Mutations in an antibody Fv modelled against a polyketide cyclase

The binder, an antibody Fv, covers a surface of a Micromonosporaceae polyketide cyclase formed by strands, loops and a helix, where arginines lie near hydrophobic side chains. Every structure and binding outcome here is computed; nothing was measured.

Target sequence: MTTAFIPAFTTSAIVERPAPEVWARLTDWPAAPAWMPGVDSVRVEGERLTFRARGRERTGRVEVVEPGRTVVLHSAQGGVSAAYTYTCEPDGDRTRVALTADCRAGGVWRPFGGLLRAAIRRADGGQLAAFKQVVEAG

Starting design: VH: QVQLVQSGAEVKKPGASVKVSCKASGYTFTDYWMHWVRQAPGQRLEWMGDIDPNSGDTGYNQKFKGRVTITRDTSASTAYMELSSLRSEDTAVYYCARNNDGEIDSWGQGTLVTVSS VL: DIVMTQSPLSLPVTPGEPASISCRSRQSLVAIGGLTVLAWYLQKPGQSPQLLIYKVSDRASGVPDRFSGSGSGTDFTLKISRVEAEDVGVYYCFQVYEAPATFGGGTKLEIK

A model of the two together, with the target as the first chain:
Amino acid sequence: MTTAFIPAFTTSAIVERPAPEVWARLTDWPAAPAWMPGVDSVRVEGERLTFRARGRERTGRVEVVEPGRTVVLHSAQGGVSAAYTYTCEPDGDRTRVALTADCRAGGVWRPFGGLLRAAIRRADGGQLAAFKQVVEAG
Amino acid sequence: QVQLVQSGAEVKKPGASVKVSCKASGYTFTDYWMHWVRQAPGQRLEWMGDIDPNSGDTGYNQKFKGRVTITRDTSASTAYMELSSLRSEDTAVYYCARNNDGEIDSWGQGTLVTVSS
Amino acid sequence: DIVMTQSPLSLPVTPGEPASISCRSRQSLVAIGGLTVLAWYLQKPGQSPQLLIYKVSDRASGVPDRFSGSGSGTDFTLKISRVEAEDVGVYYCFQVYEAPATFGGGTKLEIK
């Protein structure tokens, strides 16, 4: 019947840099392994990203919803899809960054939605903290 | 304390239908998906489909889609599997099994359905 | 459908000795978040299946330490460090990745 995206996690952080700089660093996908645990490299071909992690490749798609404000990273593997929504909002000379990771368990994955959300939260729930550290160090 | 108690063995002729019940106790029936799995004599286990008892949403192995219908009665804490247009190769033990947050950890005792002419 | 190939089909074991059962797929079973739903079930003679291992390596509640699961991607192994008489039965691996979910063909463990 209905398969909806359900949040695995929502996080936010204040990055001590101006929004244009934070946006540039966030959307510099080839540099993302520095703040995406478990990802070895990211290759960009237009809207398509190719991630290499643990000797495996997977693809994702980048959708810029509002330049300088909102970007979504779409990923699908098996019967599961996920959407990572990043927002950047100016806060004076700083930037409020938020990340919502949603997933949809389709097909045979529907009974496994909780397990999927937990796995996503464990793998990616620390991204913004890592991103803050990387951006503020450089 | 989780228990899944299935209805008794059935003997059917080809072309008939069978409806197997699975009554749950020891937990909140609507909180956990229920799977149906069968095993023909001497054969491997075969996943047939599942149901979310809360919404009634179902999924089926395409091999059986069109012949299998999975339903539930939440007031009776009971899931049902109905297989129509029975053939001799449908002779099997049919199991219900609870999905506990991604673990299929509790199984019914099985229901033997024999299809013979 | 994803075919899960188990080996060996039959495994006679002397009590107290180790046993190892293989389960393989032709494609990676790794989903988003690094999750792999690969489980092992034991079906003792005359009984319903019982869960031993889920998520490749996590033991189900009440399962003795002598059972362990390992593997990744396409190759998975169930090991029994010291086989006991009550371990007799047929072992099945089970996977979830795309419809339909499927079981392996089984490995019959026997005491010789």

Numbering is sequential along each chain. Binder residues are marked heavy or light, and unmarked residues belong to the target. Each trial is compared with the parent, the best design so far.

1. Heavy D57Q and G102T with light Y97F give a large predicted loss. In CDR-H2, neutral heavy Q57 touches R110 but cannot keep the aspartate's salt bridge, while heavy T102 in CDR-H3 settles against L115. In CDR-L3, light F97 lacks the tyrosine hydroxyl and loses contact with Q77 and G78. Either loss could contribute, and the starting design remains the parent.

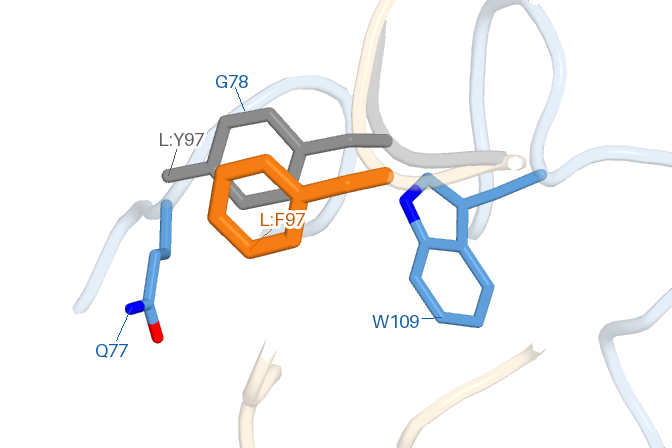
Light Y97F beside Q77, G78 and W109, with the old side chain gray, the new one orange and target residues blue. Only one of the repeated predictions is pictured each time, with dashes for its possible hydrogen bonds; the description keeps to bonds found in a majority of the models.

2. With heavy W33F and light S28Y, the modelled interface improves. The smaller ring of heavy F33 in CDR-H1 still rests on R110 and P111, and heavy N99 gains a hydrogen bond to the P111 backbone. In CDR-L1, light Y28 meets R56 as the serine did, but offers an aromatic face that may suit the flat guanidinium group. Both mutations are carried forward.

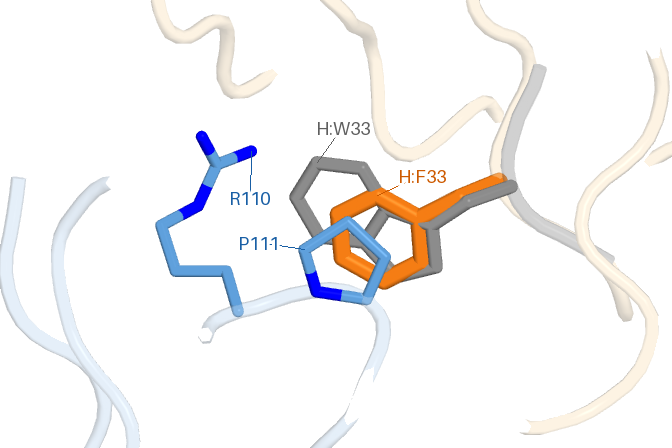
Heavy W33F with target R110 and P111.

3. Light V30E and G33A, both in CDR-L1, leave computed binding about the same. Light E30 adds a salt bridge with R54, and the methyl of light A33 reaches A119 and I120 on the helix. However, light I32 and Y97 lose their hydrogen bonds to Q77, possibly offsetting these additions. The parent stays.

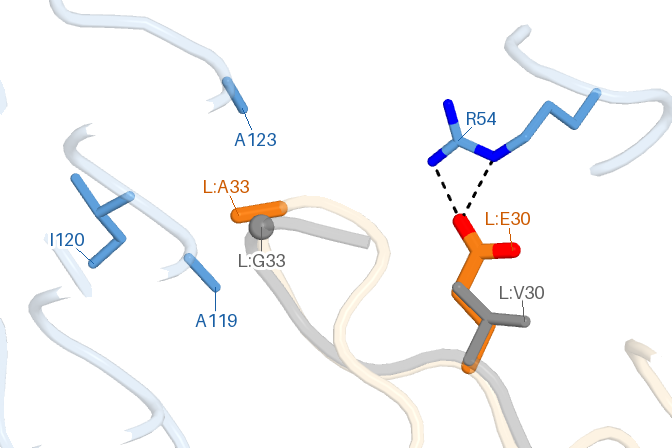
Light G33A and V30E with target R54, A119, I120 and A123.

4. Heavy H35F and D57F with light I32W and Y97T are expected to reduce affinity sharply. Heavy F35 in CDR-H1 adds F112 to its P111 contact, while heavy F57 only grazes R110. Bulky light W32 in CDR-L1 spreads to R58 but gives up a backbone hydrogen bond to Q77, and the short light T97 no longer reaches Q77. Wider hydrophobic contact apparently does not compensate, and the set is dropped.

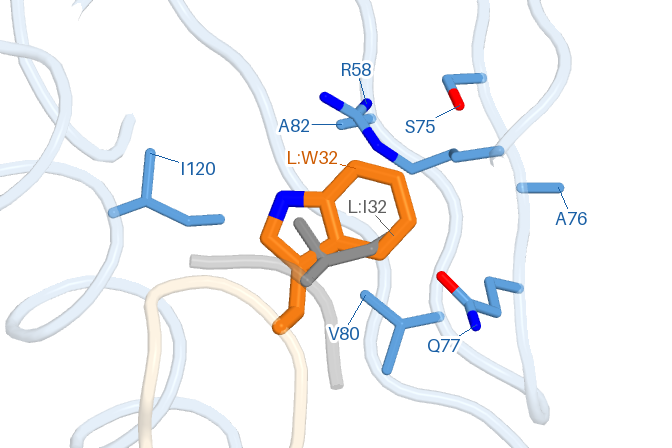
Light I32W with target R58, S75, A76, Q77, V80, A82 and I120.

5. Computed binding goes down steeply with heavy F33Y and light A31Y, I32L and Y97D. Heavy Y33 keeps the phenylalanine's partners. In CDR-L1, light Y31 hydrogen-bonds to the backbone of Q77 and V80, while light L32 loses A76, Q77 and I120. Light D97 trades Q77 for a salt bridge with R56. The new polar contacts may come at the cost of the loop's fit against the strands; none of the mutations is kept.

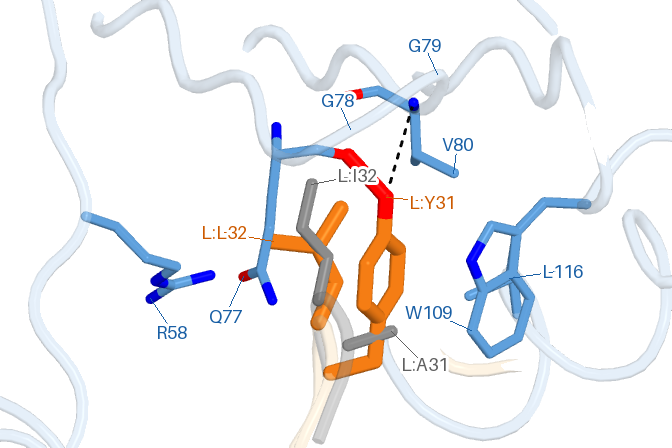
Light I32L and A31Y with target R58, Q77, V80, W109 and L116.

6. Under heavy D57R and T58I plus light I32W and L35R, the modelled interface deteriorates severely. No reliable pose emerges, so only the old contacts can guide interpretation. In the parent, light L35 of CDR-L1 lies against W109, L115 and L116, a hydrophobic setting poorly suited to arginine. Heavy R57 could also repel nearby R110. The parent stands.

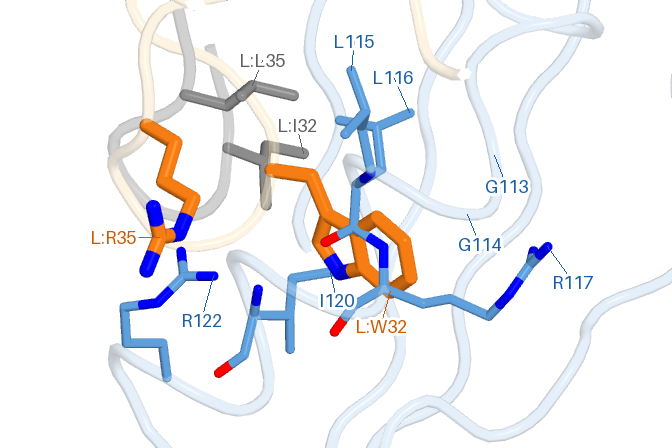
Light I32W and L35R laid onto the parent's pose, near target L115, L116, I120 and R122.

7. Light A31I, L35R and A99Y are expected to hurt badly, and the binder's placement becomes uncertain. Light R35 again brings charge to the hydrophobic patch. The other two mutations enlarge small residues, light A31 against W109 and light A99 of CDR-L3 near V108, so crowding is also possible. All three are discarded.

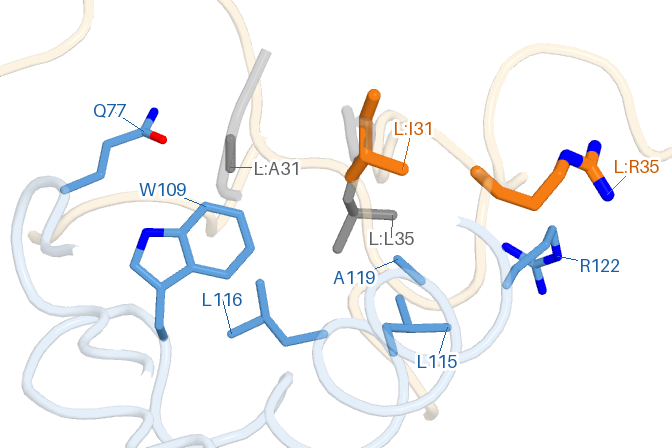
Light A31I and L35R laid onto the parent's pose, near target Q77, W109, L115 and L116.

8. Heavy E103D with light Y28W and A99D yields a predicted gain. Heavy D103 in CDR-H3 touches F112, whereas the longer glutamate had no steady partner. Light W28 presents a broader ring to R56, and light D99 turns a marginal contact with V108 into packing and a hydrogen bond to its backbone. These additions plausibly outweigh the contacts that heavy H35 and N99 lose with P111. This design becomes the parent.

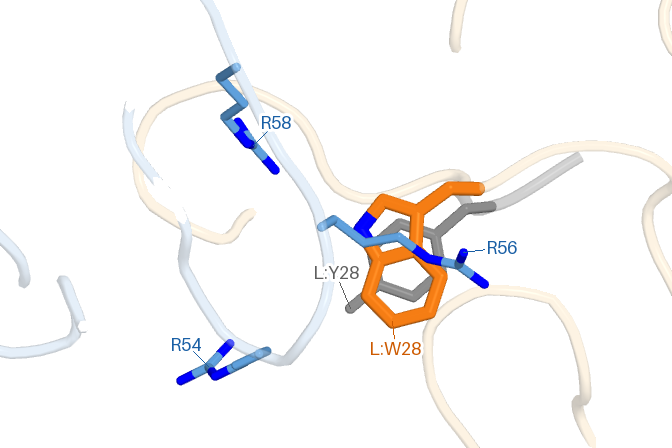
Light Y28W with target R54, R56 and R58.

9. Light W28S and V30E produce no clear change in predicted affinity. Light S28 still touches R56, while light E30 forms a salt bridge with R54 and loses the backbone hydrogen bond to Q77. The charge pair may compensate for the missing ring, or neither change may matter much. The parent is retained.

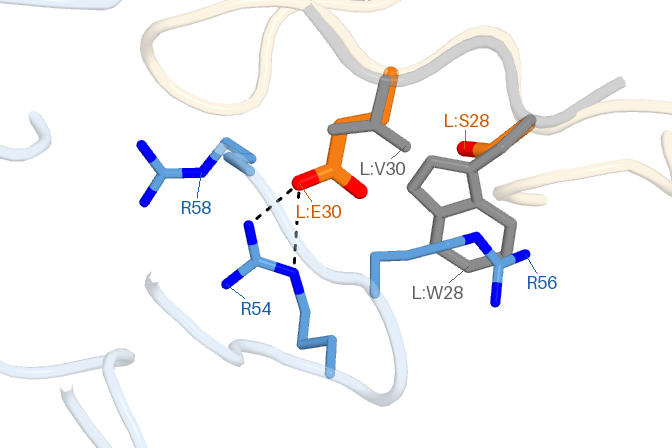
Light V30E and W28S with target R54, R56 and R58.

10. A large predicted loss follows light W28I and V37K, with no dependable model of the complex. Light V37 in CDR-L1 had been nestled against W109 and F112, where lysine would probably bury an unpaired charge. Because light position 28 accepted serine in trial 9, the lysine is the likelier cause, although it is not isolated. Neither mutation is kept.

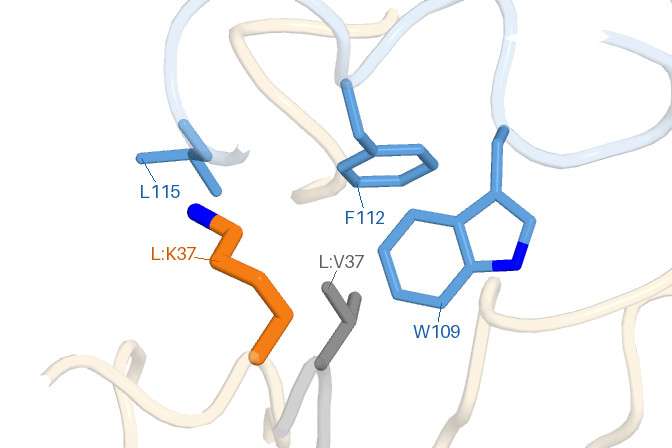
Light V37K laid onto the parent's pose, near target W109, F112 and L115.

11. With heavy T58V and light A31Y, I32T and G33F, computed binding goes down. Heavy position 58 in CDR-H2 stays peripheral. Light Y31 bonds to the Q77 backbone and light F33 reaches A119 and I120, but the smaller, polar light T32 gives up the isoleucine's broad contact with the strands. Heavy N99 and D103 also leave F112. The added rings seem unable to make up for this, and the parent stays.

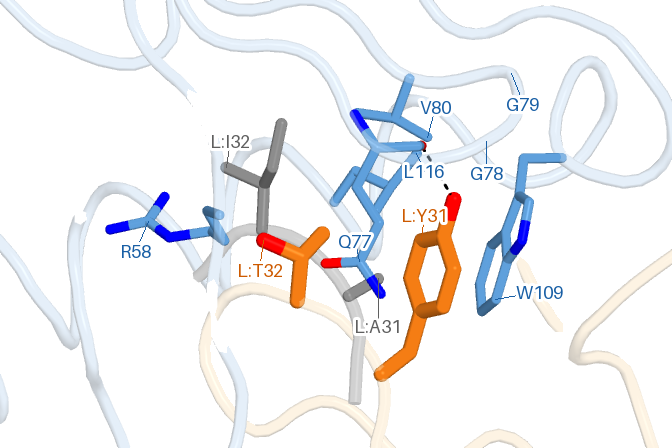
Light I32T and A31Y with target R58, Q77, V80, W109 and L116.

12. The modelled interface deteriorates markedly with heavy F33K and D101G and light Y97W. Heavy K33 still touches R110 and P111, but places a positive charge beside the arginine. Heavy G101 in CDR-H3 makes only glancing contacts, and heavy N99 and D103 lose F112. Light W97 lies against Q77 without the tyrosine's hydrogen bond to it. Repulsion, a looser loop or the lost bond could each contribute; the set is rejected.

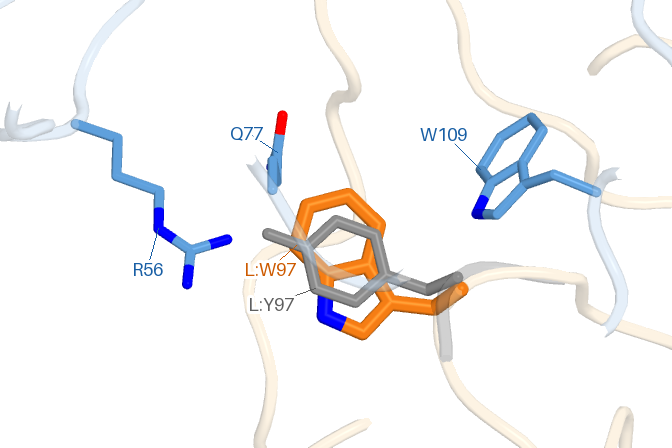
Light Y97W with target R56, Q77 and W109.

13. Heavy N99T and light V37K, V96A and P100F are expected to reduce affinity greatly, and the complex cannot be modelled with confidence. In the parent, heavy N99 in CDR-H3, light V37 and light V96 in CDR-L3 all touch F112, so shortening two and charging the third probably disrupts one shared cluster. Light P100 scarcely meets V108 but may shape CDR-L3. The parent is unchanged.

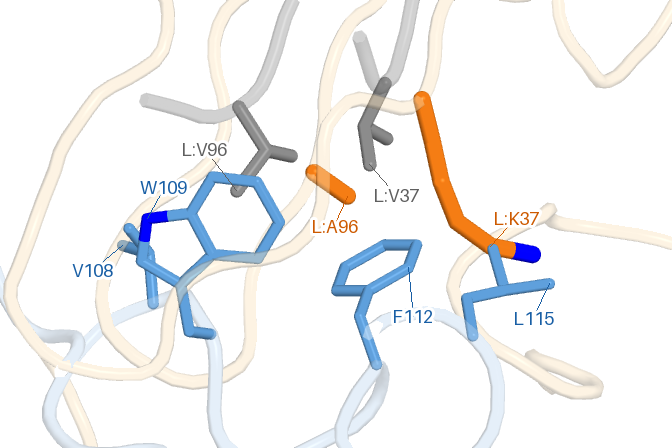
Light V37K and V96A laid onto the parent's pose, near target V108, W109, F112 and L115.

14. Heavy N100D and G102N with light V30E and I32L are expected to enhance affinity. Light E30 pairs with R54 while keeping its backbone hydrogen bond to Q77. Light L32 still covers the strands, adding S81 but losing I120 and its own bond to Q77. The two CDR-H3 residues only brush the target. The contacts do not settle the credit, since light V30E appeared in trials without a predicted gain, as did light I32L. All four mutations enter the parent.

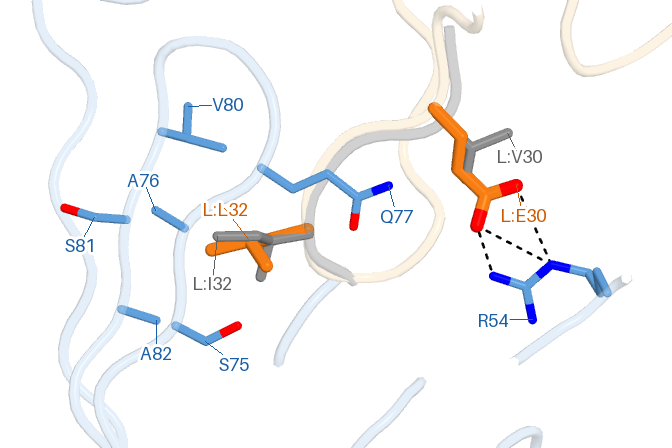
Light I32L and V30E with target R54, S75, A76, Q77, V80, S81 and A82.

15. Computed binding goes down sharply with heavy D50S and light V96N, leaving no trustworthy pose. Serine cannot supply the salt bridge that heavy D50 in CDR-H2 makes with R110, and asparagine puts a polar amide where light V96 met V108, W109 and F112. Both mutations affect contacts with the same target loop, and either could be responsible. They are discarded.

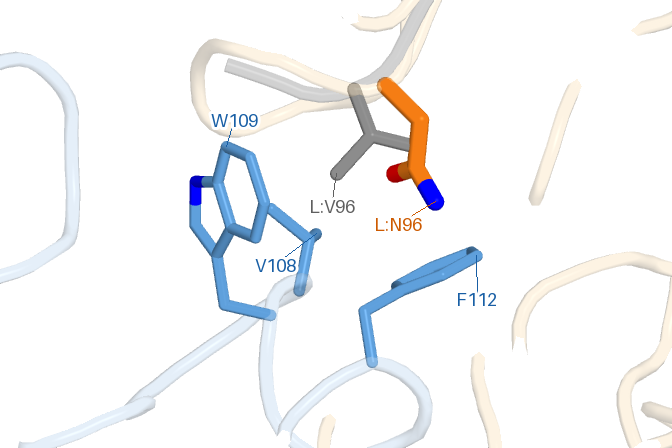
Light V96N laid onto the parent's pose, near target V108, W109 and F112.

16. Heavy N102T with light L32P, L35M and V96D brings a large predicted loss. Heavy position 102 remains marginal. Light P32 loses S75, A76 and S81, light M35 loses L116, and light D96 loses W109 while holding a carboxylate against V108 and F112. Thinner packing and a poorly solvated charge are plausible causes. The parent stands.

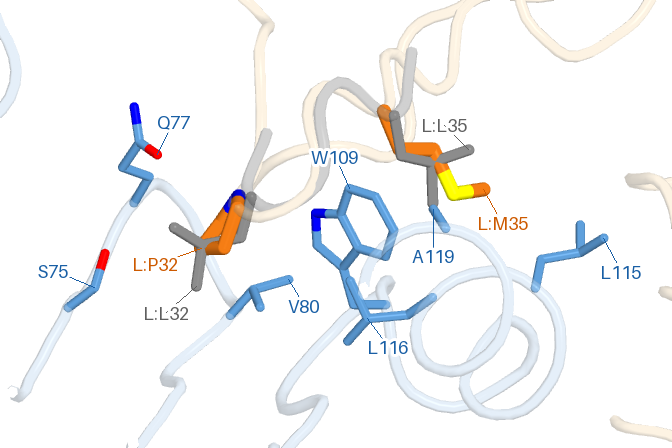
Light L32P and L35M with target S75, Q77, V80, W109, L115, L116 and A119.

17. Heavy F33L and D103V with light V96Y and Y97H are expected to hurt severely, and the binding position is unresolved. Heavy L33 removes the ring beside R110 and P111, and heavy V103 alters a contact with F112. Light Y96 may be too bulky for the valine's site, while light H97 may miss the tyrosine's hydrogen bond to the G78 backbone. None is kept.

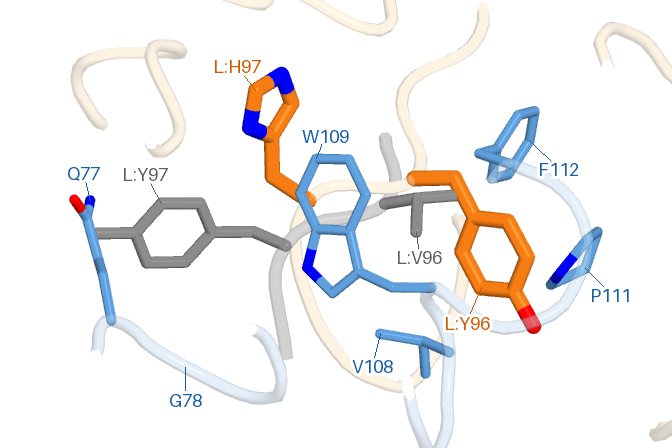
Light V96Y and Y97H laid onto the parent's pose, near target Q77, G78, V108, W109 and F112.

The best design comes from trial 14, with a confidently modelled interface and a large predicted gain over the start. It carries heavy W33F, N100D, G102N and E103D and light S28W, V30E, I32L and A99D.

Final design: VH: QVQLVQSGAEVKKPGASVKVSCKASGYTFTDYFMHWVRQAPGQRLEWMGDIDPNSGDTGYNQKFKGRVTITRDTSASTAYMELSSLRSEDTAVYYCARNDDNDIDSWGQGTLVTVSS VL: DIVMTQSPLSLPVTPGEPASISCRSRQWLEALGGLTVLAWYLQKPGQSPQLLIYKVSDRASGVPDRFSGSGSGTDFTLKISRVEAEDVGVYYCFQVYEDPATFGGGTKLEIK

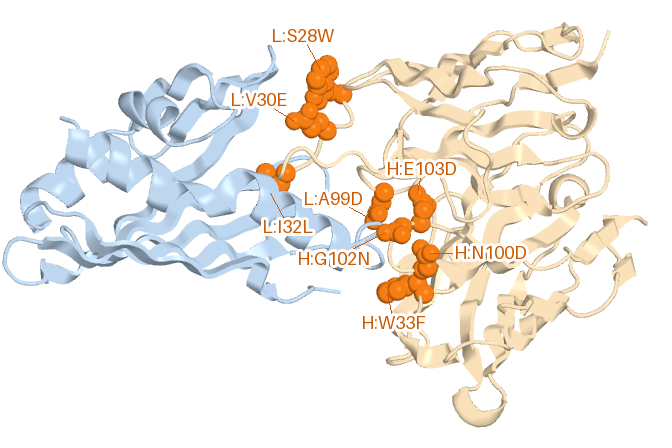
The final complex, with the target pale blue, the binder pale orange and side chains that differ from the start as orange spheres.

Because mutations were always combined, individual preferences are inferences. The predictions favor a hydrophobic center, with light L35, V37 and V96 covering the patch formed by V108, W109, F112, L115 and L116, and leucine or isoleucine at light 32 against the strands. They favor phenylalanine at heavy 33 beside R110 and P111, and tyrosine at light 97 by Q77 and G78, where every replacement accompanied a large predicted loss.

Around this center, the predictions favor acidic partners for the arginines: heavy D50 and D57 for R110 and, less decisively, light E30 for R54. Light D99 offers a hydrogen bond to the V108 backbone, and light 28 accommodates an aromatic ring on R56 without clearly requiring one. The changes to avoid are positive charge at light 35 or 37 or near R110, a polar or differently sized residue at light 96, and added bulk that displaces existing contacts.